The target was a CoA-binding domain-containing protein from Bacteroidota: METSNDKKLTVVLGASPNPERYSNMAVNRLKAKGHPVVAIGKRAATIGDTPVITDHPSLEKVDTVTMYLNPLAQKEYYDYILQLQPRRIIFNPGAENEELEQIAREHNIQPVEACTLVMLSTGQF

The starting nanobody, numbered sequentially along its chain, was: QLQLVESGGGLVQAGGSMRLSCAASRNSDIAIMGWHRQAPGKQRELVAKIGFDFTDYADSVKGRFTISRDNTKNTVYLQMNSLKVEDTAVYYCAATIYISDGKYWGQGTQVTVSS

Here is the predicted structure of the unmutated complex.
Amino acid sequence: METSNDKKLTVVLGASPNPERYSNMAVNRLKAKGHPVVAIGKRAATIGDTPVITDHPSLEKVDTVTMYLNPLAQKEYYDYILQLQPRRIIFNPGAENEELEQIAREHNIQPVEACTLVMLSTGQF
Amino acid sequence: QLQLVESGGGLVQAGGSMRLSCAASRNSDIAIMGWHRQAPGKQRELVAKIGFDFTDYADSVKGRFTISRDNTKNTVYLQMNSLKVEDTAVYYCAATIYISDGKYWGQGTQVTVSS
Repeated sequence: METSNDKKLTVVLGASPNPERYSNMAVNRLKAKGHPVVAIGKRAATIGDTPVITDHPSLEKVDTVTMYLNPLAQKEYYDYILQLQPRRIIFNPGAENEELEQIAREHNIQPVEACTLVMLSTGQF
Repeated sequence: QLQLVESGGGLVQAGGSMRLSCAASRNSDIAIMGWHRQAPGKQRELVAKIGFDFTDYADSVKGRFTISRDNTKNTVYLQMNSLKVEDTAVYYCAATIYISDGKYWGQGTQVTVSS
């Protein structure tokens, strides 16, 4: 049963148009569960009817950033993530980054090491 | 750096069964594992794949083949039943990781189904 208060604006960093990538599946499943999604990736593309954009728009009330970039690639996003002020950052397997996790804690952003797809499937998102 | 090692191939009579195994050299960031095959003169084709909450099969093997995964051993298995001569191919293990565009491949194992 869905509730109207469960919608979490989610930014997917490292979105891919490749349907075998978990970042692609995450965009689709987030939308299927009623979450608004902004998909940001290396090259402009689409995932279903969701654009993958390469720019870094200002966004209000971002609940979640879900991270699909390796720690080196994350460095260019630190300032953007702080500007977004999400409630949390989910670091998917392989994306764990102690430096960014510490920065997040210092700015009252909850770092979570988990698989976003598992969280969606188990109701823990 | 991710290595995939297949085992279990060989010669089998039509109507027989065979189980393939594929072990990965590491475990924590592997998202999808699966099997592809390439018959002589043909393109490599998907046979089966398994993710955290789904499986997918080529139509030609549905009901005959079963993919399973042991996450504690980072190993995927392909149980092949009711084998046909047209199943003869080199079978390749494949894996993707969560945050990479790349797909990793094993060296392949020959399966030969004789009539």

All structures and outcomes here were predicted by a model, not measured in experiments.

The first step combined Phe52Val in the binder's CDR2 with Ser100Glu in CDR3. Phe52 had rested against target Tyr22, Arg29, Leu117, Val118 and Ser121, while Ser100 made a backbone hydrogen bond to target Arg21. Predicted affinity improved greatly over the start, and the double mutant became the parent sequence.

Val52 kept a backbone hydrogen bond to target Tyr22 and packed against that residue, Cys115 and Val118, whereas Glu100 only grazed Arg21. Binder Phe54 also reached Tyr22, and binder Lys49 lost its salt bridge to target Glu20. A compact valine may have seated CDR2 better on this largely hydrophobic patch, but neither mutation could be credited alone.

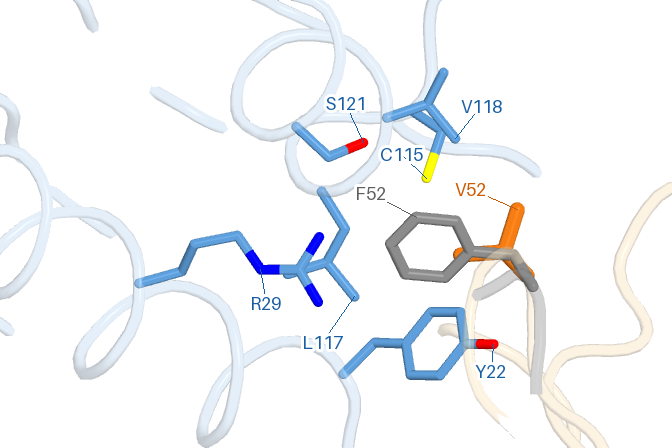
Phe52Val, with the old side chain in gray, the new one in orange, and target residues including Tyr22, Cys115 and Val118 in blue. Dashes in these pictures mark polar contacts in a single prediction; the discussion ignores those that don't recur across predictions.

Next came Phe54Pro with Tyr98Asp. Phe54, in CDR2, had touched target Tyr22 and Met25, and Tyr98, in CDR3, had touched target Tyr22, Pro93 and Cys115. Relative to the parent sequence, the pair made a far poorer predicted binder. The model could not place it reliably, so its contacts were unknown. Losing both aromatic rings probably removed much of the packing, and proline may also have strained CDR2.

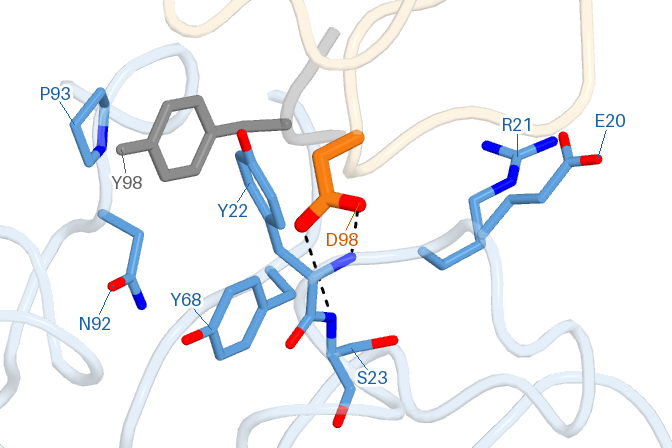
Tyr98Asp near target Tyr22, Tyr68 and Pro93.

Asp101Leu replaced a CDR3 residue that lay against target Arg21 and formed a salt bridge with it. The computed effect on binding was strongly negative, and no dependable complex emerged. Leucine is similar to aspartate in shape but uncharged, which suggested that the pairing with arginine mattered.

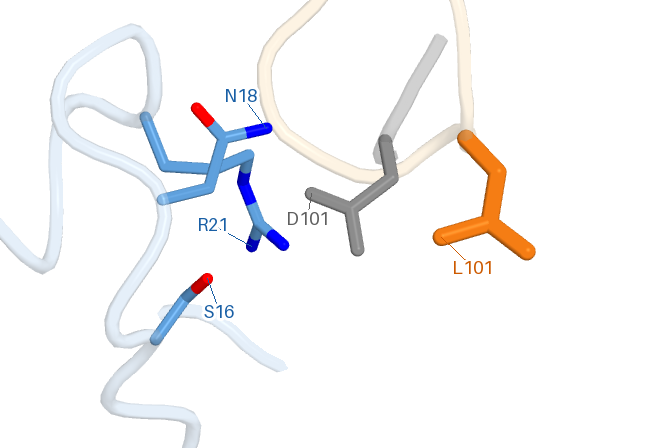
Asp101Leu laid onto the parent's pose, beside target Ser16, Asn18 and Arg21.

Ile99Thr changed a CDR3 side chain that contacted target Tyr68, Asn70 and Gly94. Per the model, it greatly enhanced recognition of the target, and it was carried forward into the parent sequence. Thr99 kept those neighbors and added target Leu69, Ala95 and a backbone hydrogen bond to Arg21. Binder Tyr98 gained target Tyr68 and Asn92, and binder Ile32 gained target Glu20, although binder Asp101 stopped packing against Arg21. Threonine retains isoleucine's beta branch but is smaller and polar, which plausibly let CDR3 settle closer to these target loops.

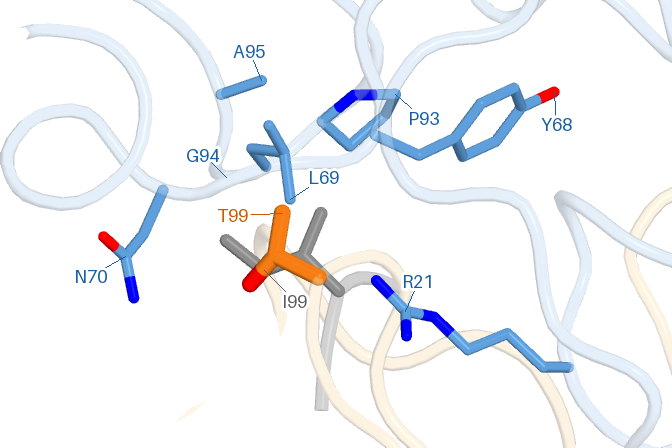
Ile99Thr among target Tyr68, Leu69, Asn70, Gly94 and Ala95.

Tyr98Val exchanged a ring that by then touched target Tyr22, Tyr68, Asn92, Pro93 and Cys115. Modelled affinity declined from that of the parent sequence. Val98 held on to Tyr22, Tyr68 and Pro93 but lost Asn92 and Cys115, and binder Thr99 lost its backbone hydrogen bond to target Arg21. Valine was probably too short to span the site.

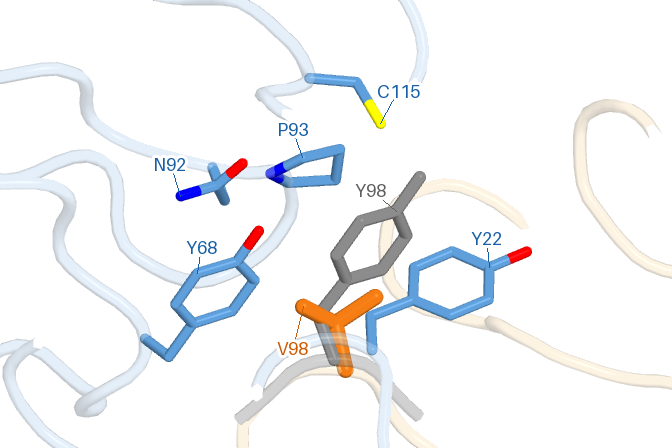
Tyr98Val with target Tyr22, Tyr68, Asn92, Pro93 and Cys115.

The following step paired Ala31Tyr with Tyr98Thr. Ala31, in CDR1, had sat against target Tyr22 and made a backbone hydrogen bond to it, while Tyr98 spanned the site around target Pro93. The variant was predicted to bind far more poorly than the parent sequence, and its placement was uncertain. Crowding at position 31, lost ring packing at 98, or both could have been responsible.

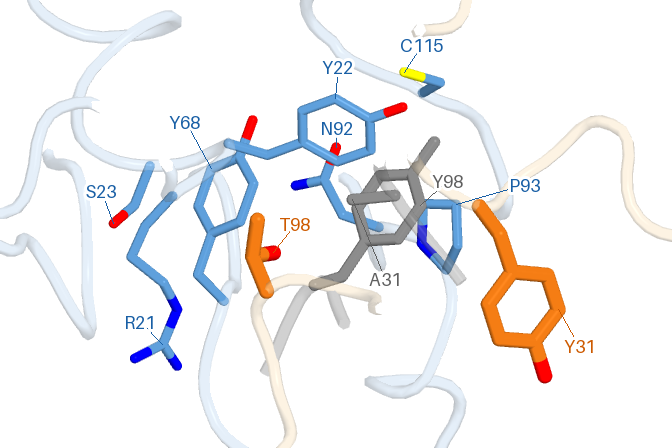
Tyr98Thr and Ala31Tyr around target Tyr22, Tyr68 and Pro93.

Tyr98Met put a flexible chain where the ring had met target Tyr22, Tyr68, Asn92, Pro93 and Cys115. Its predicted effect on binding was strongly negative. Met98 lost Asn92 and Cys115, binder Val52 also lost Cys115, and binder Thr99 gave up its backbone bond to target Arg21. Hydrophobicity apparently could not substitute for a flat, rigid ring, though the contacts did not fully explain why methionine fared worse than valine.

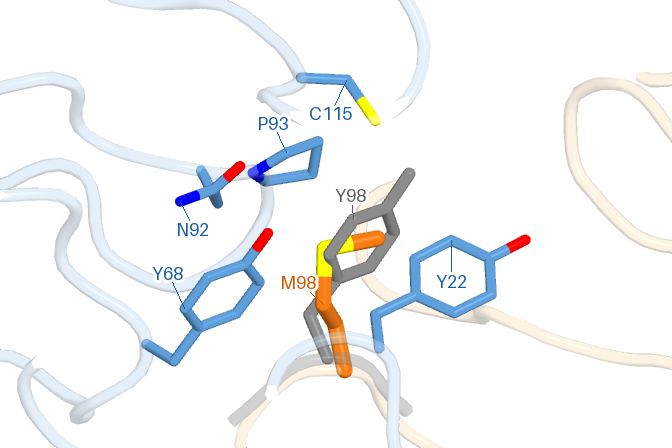
Tyr98Met beside target Tyr22, Asn92, Pro93 and Cys115.

Ala31Ile and Asp101Glu came together. Ala31 had contacted target Tyr22, and Asp101 by then had a hydrogen bond to target Ser16 alongside its Arg21 salt bridge. Per the model, the pair severely impaired recognition, leaving no trustworthy binding mode. Glutamate kept the charge, but its extra methylene may have misplaced the carboxylate. The bulkier isoleucine could equally have accounted for the result.

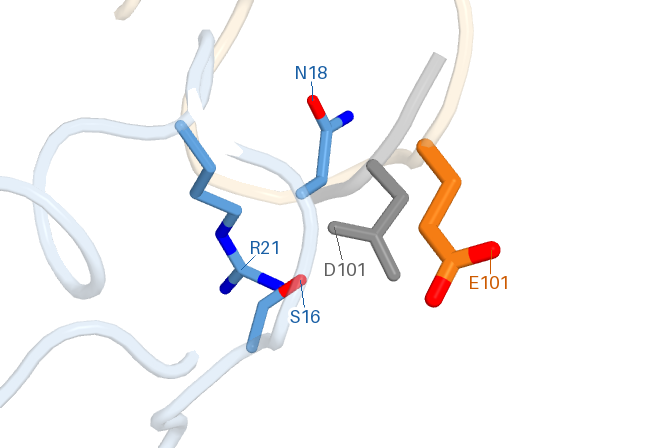
Asp101Glu superimposed on the parent's pose, near target Ser16, Asn18 and Arg21.

Another step joined Ala31Trp to Thr99Glu. Ala31 had lain on target Tyr22, and Thr99 among target Tyr68, Leu69, Asn70, Gly94 and Ala95. Predicted affinity fell far below that of the parent sequence, with no reliable structure to inspect. Both mutations enlarged small contact residues, so clashes were plausible, as was a cost for burying glutamate's charge.

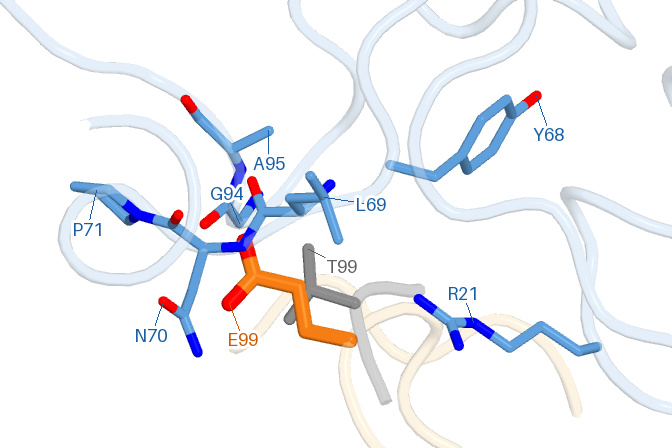
Thr99Glu laid onto the parent's pose, among target Tyr68, Asn70 and Gly94.

Val52Phe, a return to the starting residue, was combined with Lys103Pro in CDR3. Val52 had touched target Tyr22, Cys115, Leu117 and Val118, and Lys103 had formed a salt bridge with target Glu20. Relative to the parent sequence, this made a poorer predicted binder.

Phe52 traded Cys115 for target Arg29, and Pro103 made no consistent contact. Binder Asp53 lost its hydrogen bond to target Ser121 and binder Tyr98 lost target Asn92, while binder Asp29 and Lys49 gained packing against target Pro93 and Glu20, respectively. Either the larger ring or the missing salt bridge might have caused the decline.

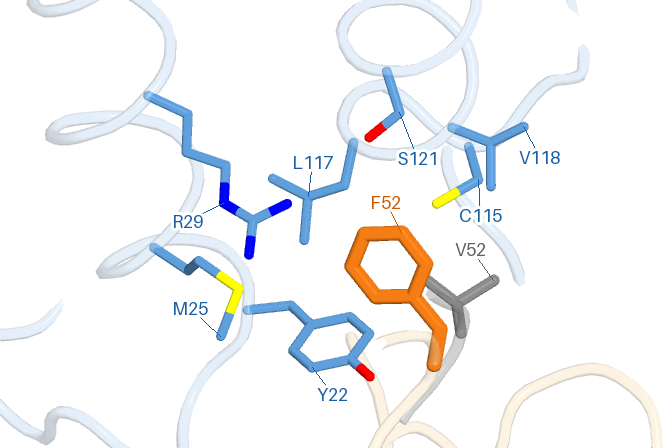
Val52Phe facing target Tyr22, Arg29, Cys115, Leu117 and Val118.

Tyr98Ile with Asp101Leu altered both the ring beside target Tyr22 and Pro93 and the carboxylate bonded to target Ser16 and Arg21. The modelled effect on binding was strongly negative, and the nanobody had no well-defined position. Asp101Leu had done the same alone in an earlier parent, so this revealed little about isoleucine.

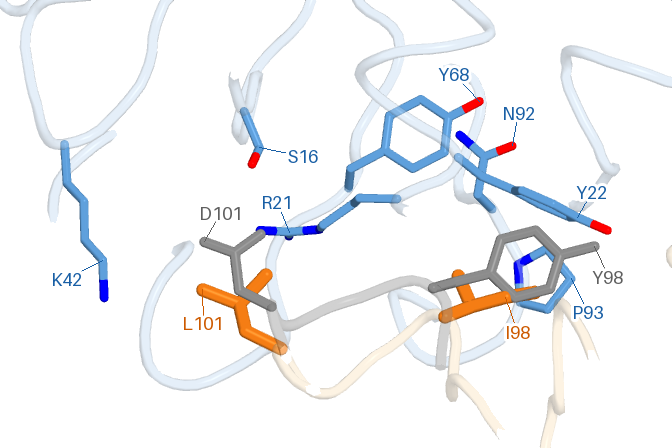
Tyr98Ile and Asp101Leu overlaid on the parent's pose, with target Ser16, Arg21, Tyr22 and Pro93.

Ile32Lys in CDR1 was tried with Gly102Gln in CDR3. Ile32 had packed against target Glu20 and Tyr22, while Gly102 only brushed target Asn18. Per the model, recognition was greatly impaired, and no convincing complex formed. Lysine might have paired with Glu20, but it may have sacrificed hydrophobic packing, or CDR3 may have needed glycine's backbone freedom.

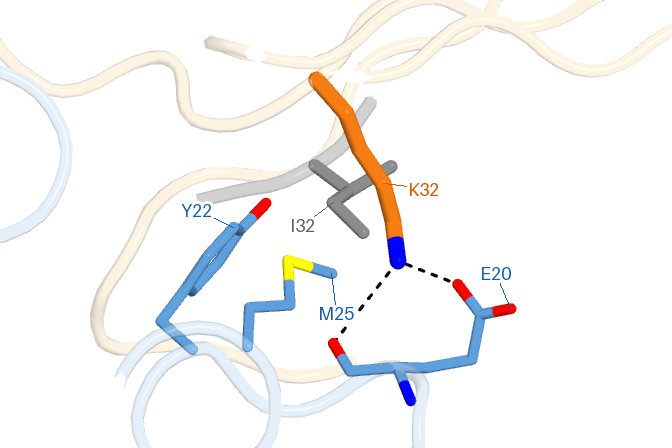
Ile32Lys near target Glu20, Tyr22 and Met25.

Asp101Leu was then tried alone in the Thr99 background, where the aspartate engaged target Ser16 and Arg21. Computed affinity dropped sharply from that of the parent sequence, again without a credible pose. Leucine's side chain could supply neither the hydrogen bond nor the salt bridge, which was the likely cause.

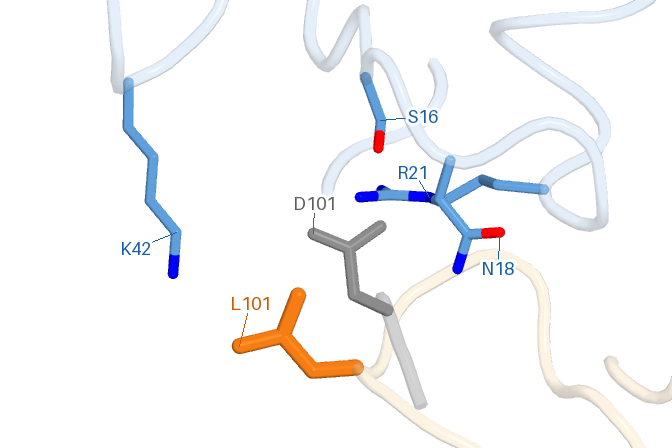
Asp101Leu placed on the parent's pose, with target Ser16, Asn18, Arg21 and Lys42.

Tyr98Arg replaced the ring lying against target Tyr22, Tyr68, Asn92, Pro93 and Cys115. Compared with the parent sequence, it made a much poorer predicted binder, one the model could not position with confidence. A flexible, charged chain probably matched this mostly nonpolar site badly.

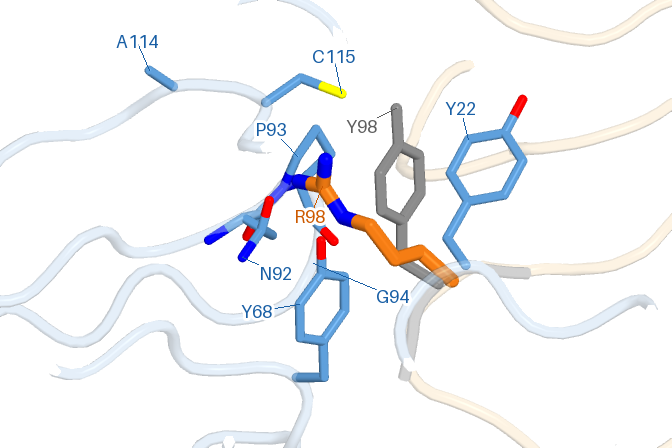
Tyr98Arg laid onto the parent's pose, among target Tyr22, Tyr68, Pro93 and Cys115.

Ala31Trp, on its own, changed the residue that packed against target Tyr22 and bonded to it through the backbone. The expected effect on binding was strongly negative. No contacts could be assigned reliably, but the indole probably could not fit where a methyl group had sat. The earlier pairing with Thr99Glu therefore said little about glutamate.

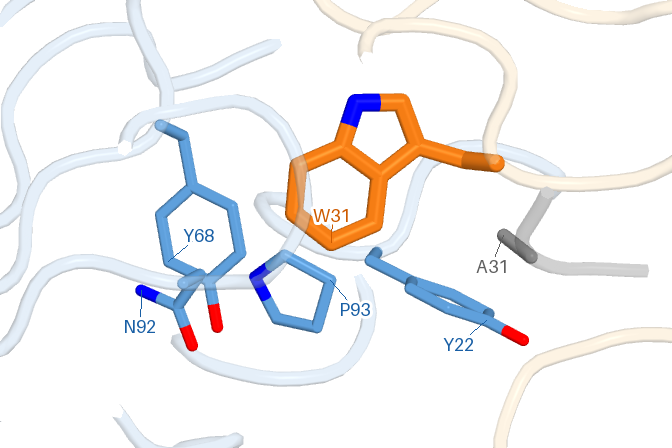
Ala31Trp near target Tyr22, Tyr68, Asn92 and Pro93.

Ala31Ile, also alone, put a branched aliphatic side chain at that same contact with target Tyr22. Per the model, it severely impaired recognition, and the binding mode was unresolved. Even moderate bulk seemed too much here, which also left the effect of Asp101Glu in the earlier pair unsettled.

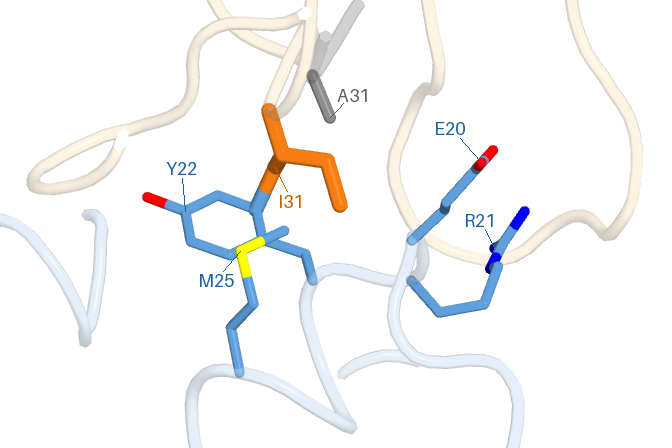
Ala31Ile beside target Glu20, Arg21, Tyr22 and Met25.

The best design carried Phe52Val, Ile99Thr and Ser100Glu, and was predicted to bind far better than the start: QLQLVESGGGLVQAGGSMRLSCAASRNSDIAIMGWHRQAPGKQRELVAKIGVDFTDYADSVKGRFTISRDNTKNTVYLQMNSLKVEDTAVYYCAATIYTEDGKYWGQGTQVTVSS

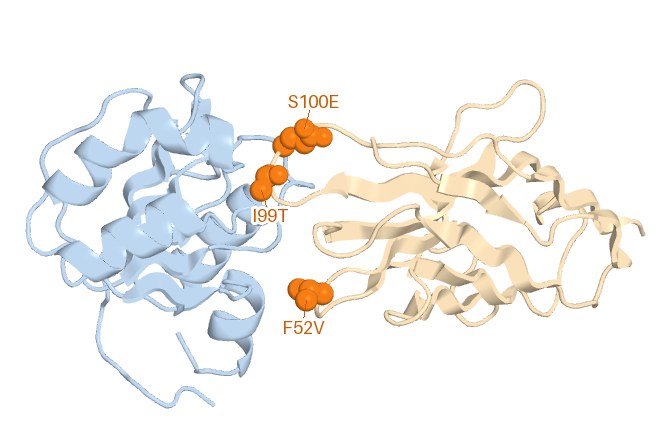
The whole final complex, with the target in pale blue, the binder in pale orange and the side chains changed from the start as orange spheres.

Overall, the predictions favored a binder that surrounded target Tyr22 with well-fitted nonpolar groups and matched the nearby charges. On the binder, that meant a small alanine at 31, a tyrosine at 98 reaching target Asn92, Pro93 and Cys115, and an aspartate at 101 for target Ser16 and Arg21. A compact, polar threonine at 99 was the only gain traced to a single mutation. Val52, Glu100, hydrophobic Ile32 and Phe54, Gly102 and Lys103 were supported only by paired changes. Binder Lys49 and Asp53 formed salt bridges with target Glu20 and Arg29 but were never varied. The predictions argued against adding bulk at 31, replacing the ring at 98 with an aliphatic or charged chain, and exchanging the carboxylate at 101 for a hydrophobic group.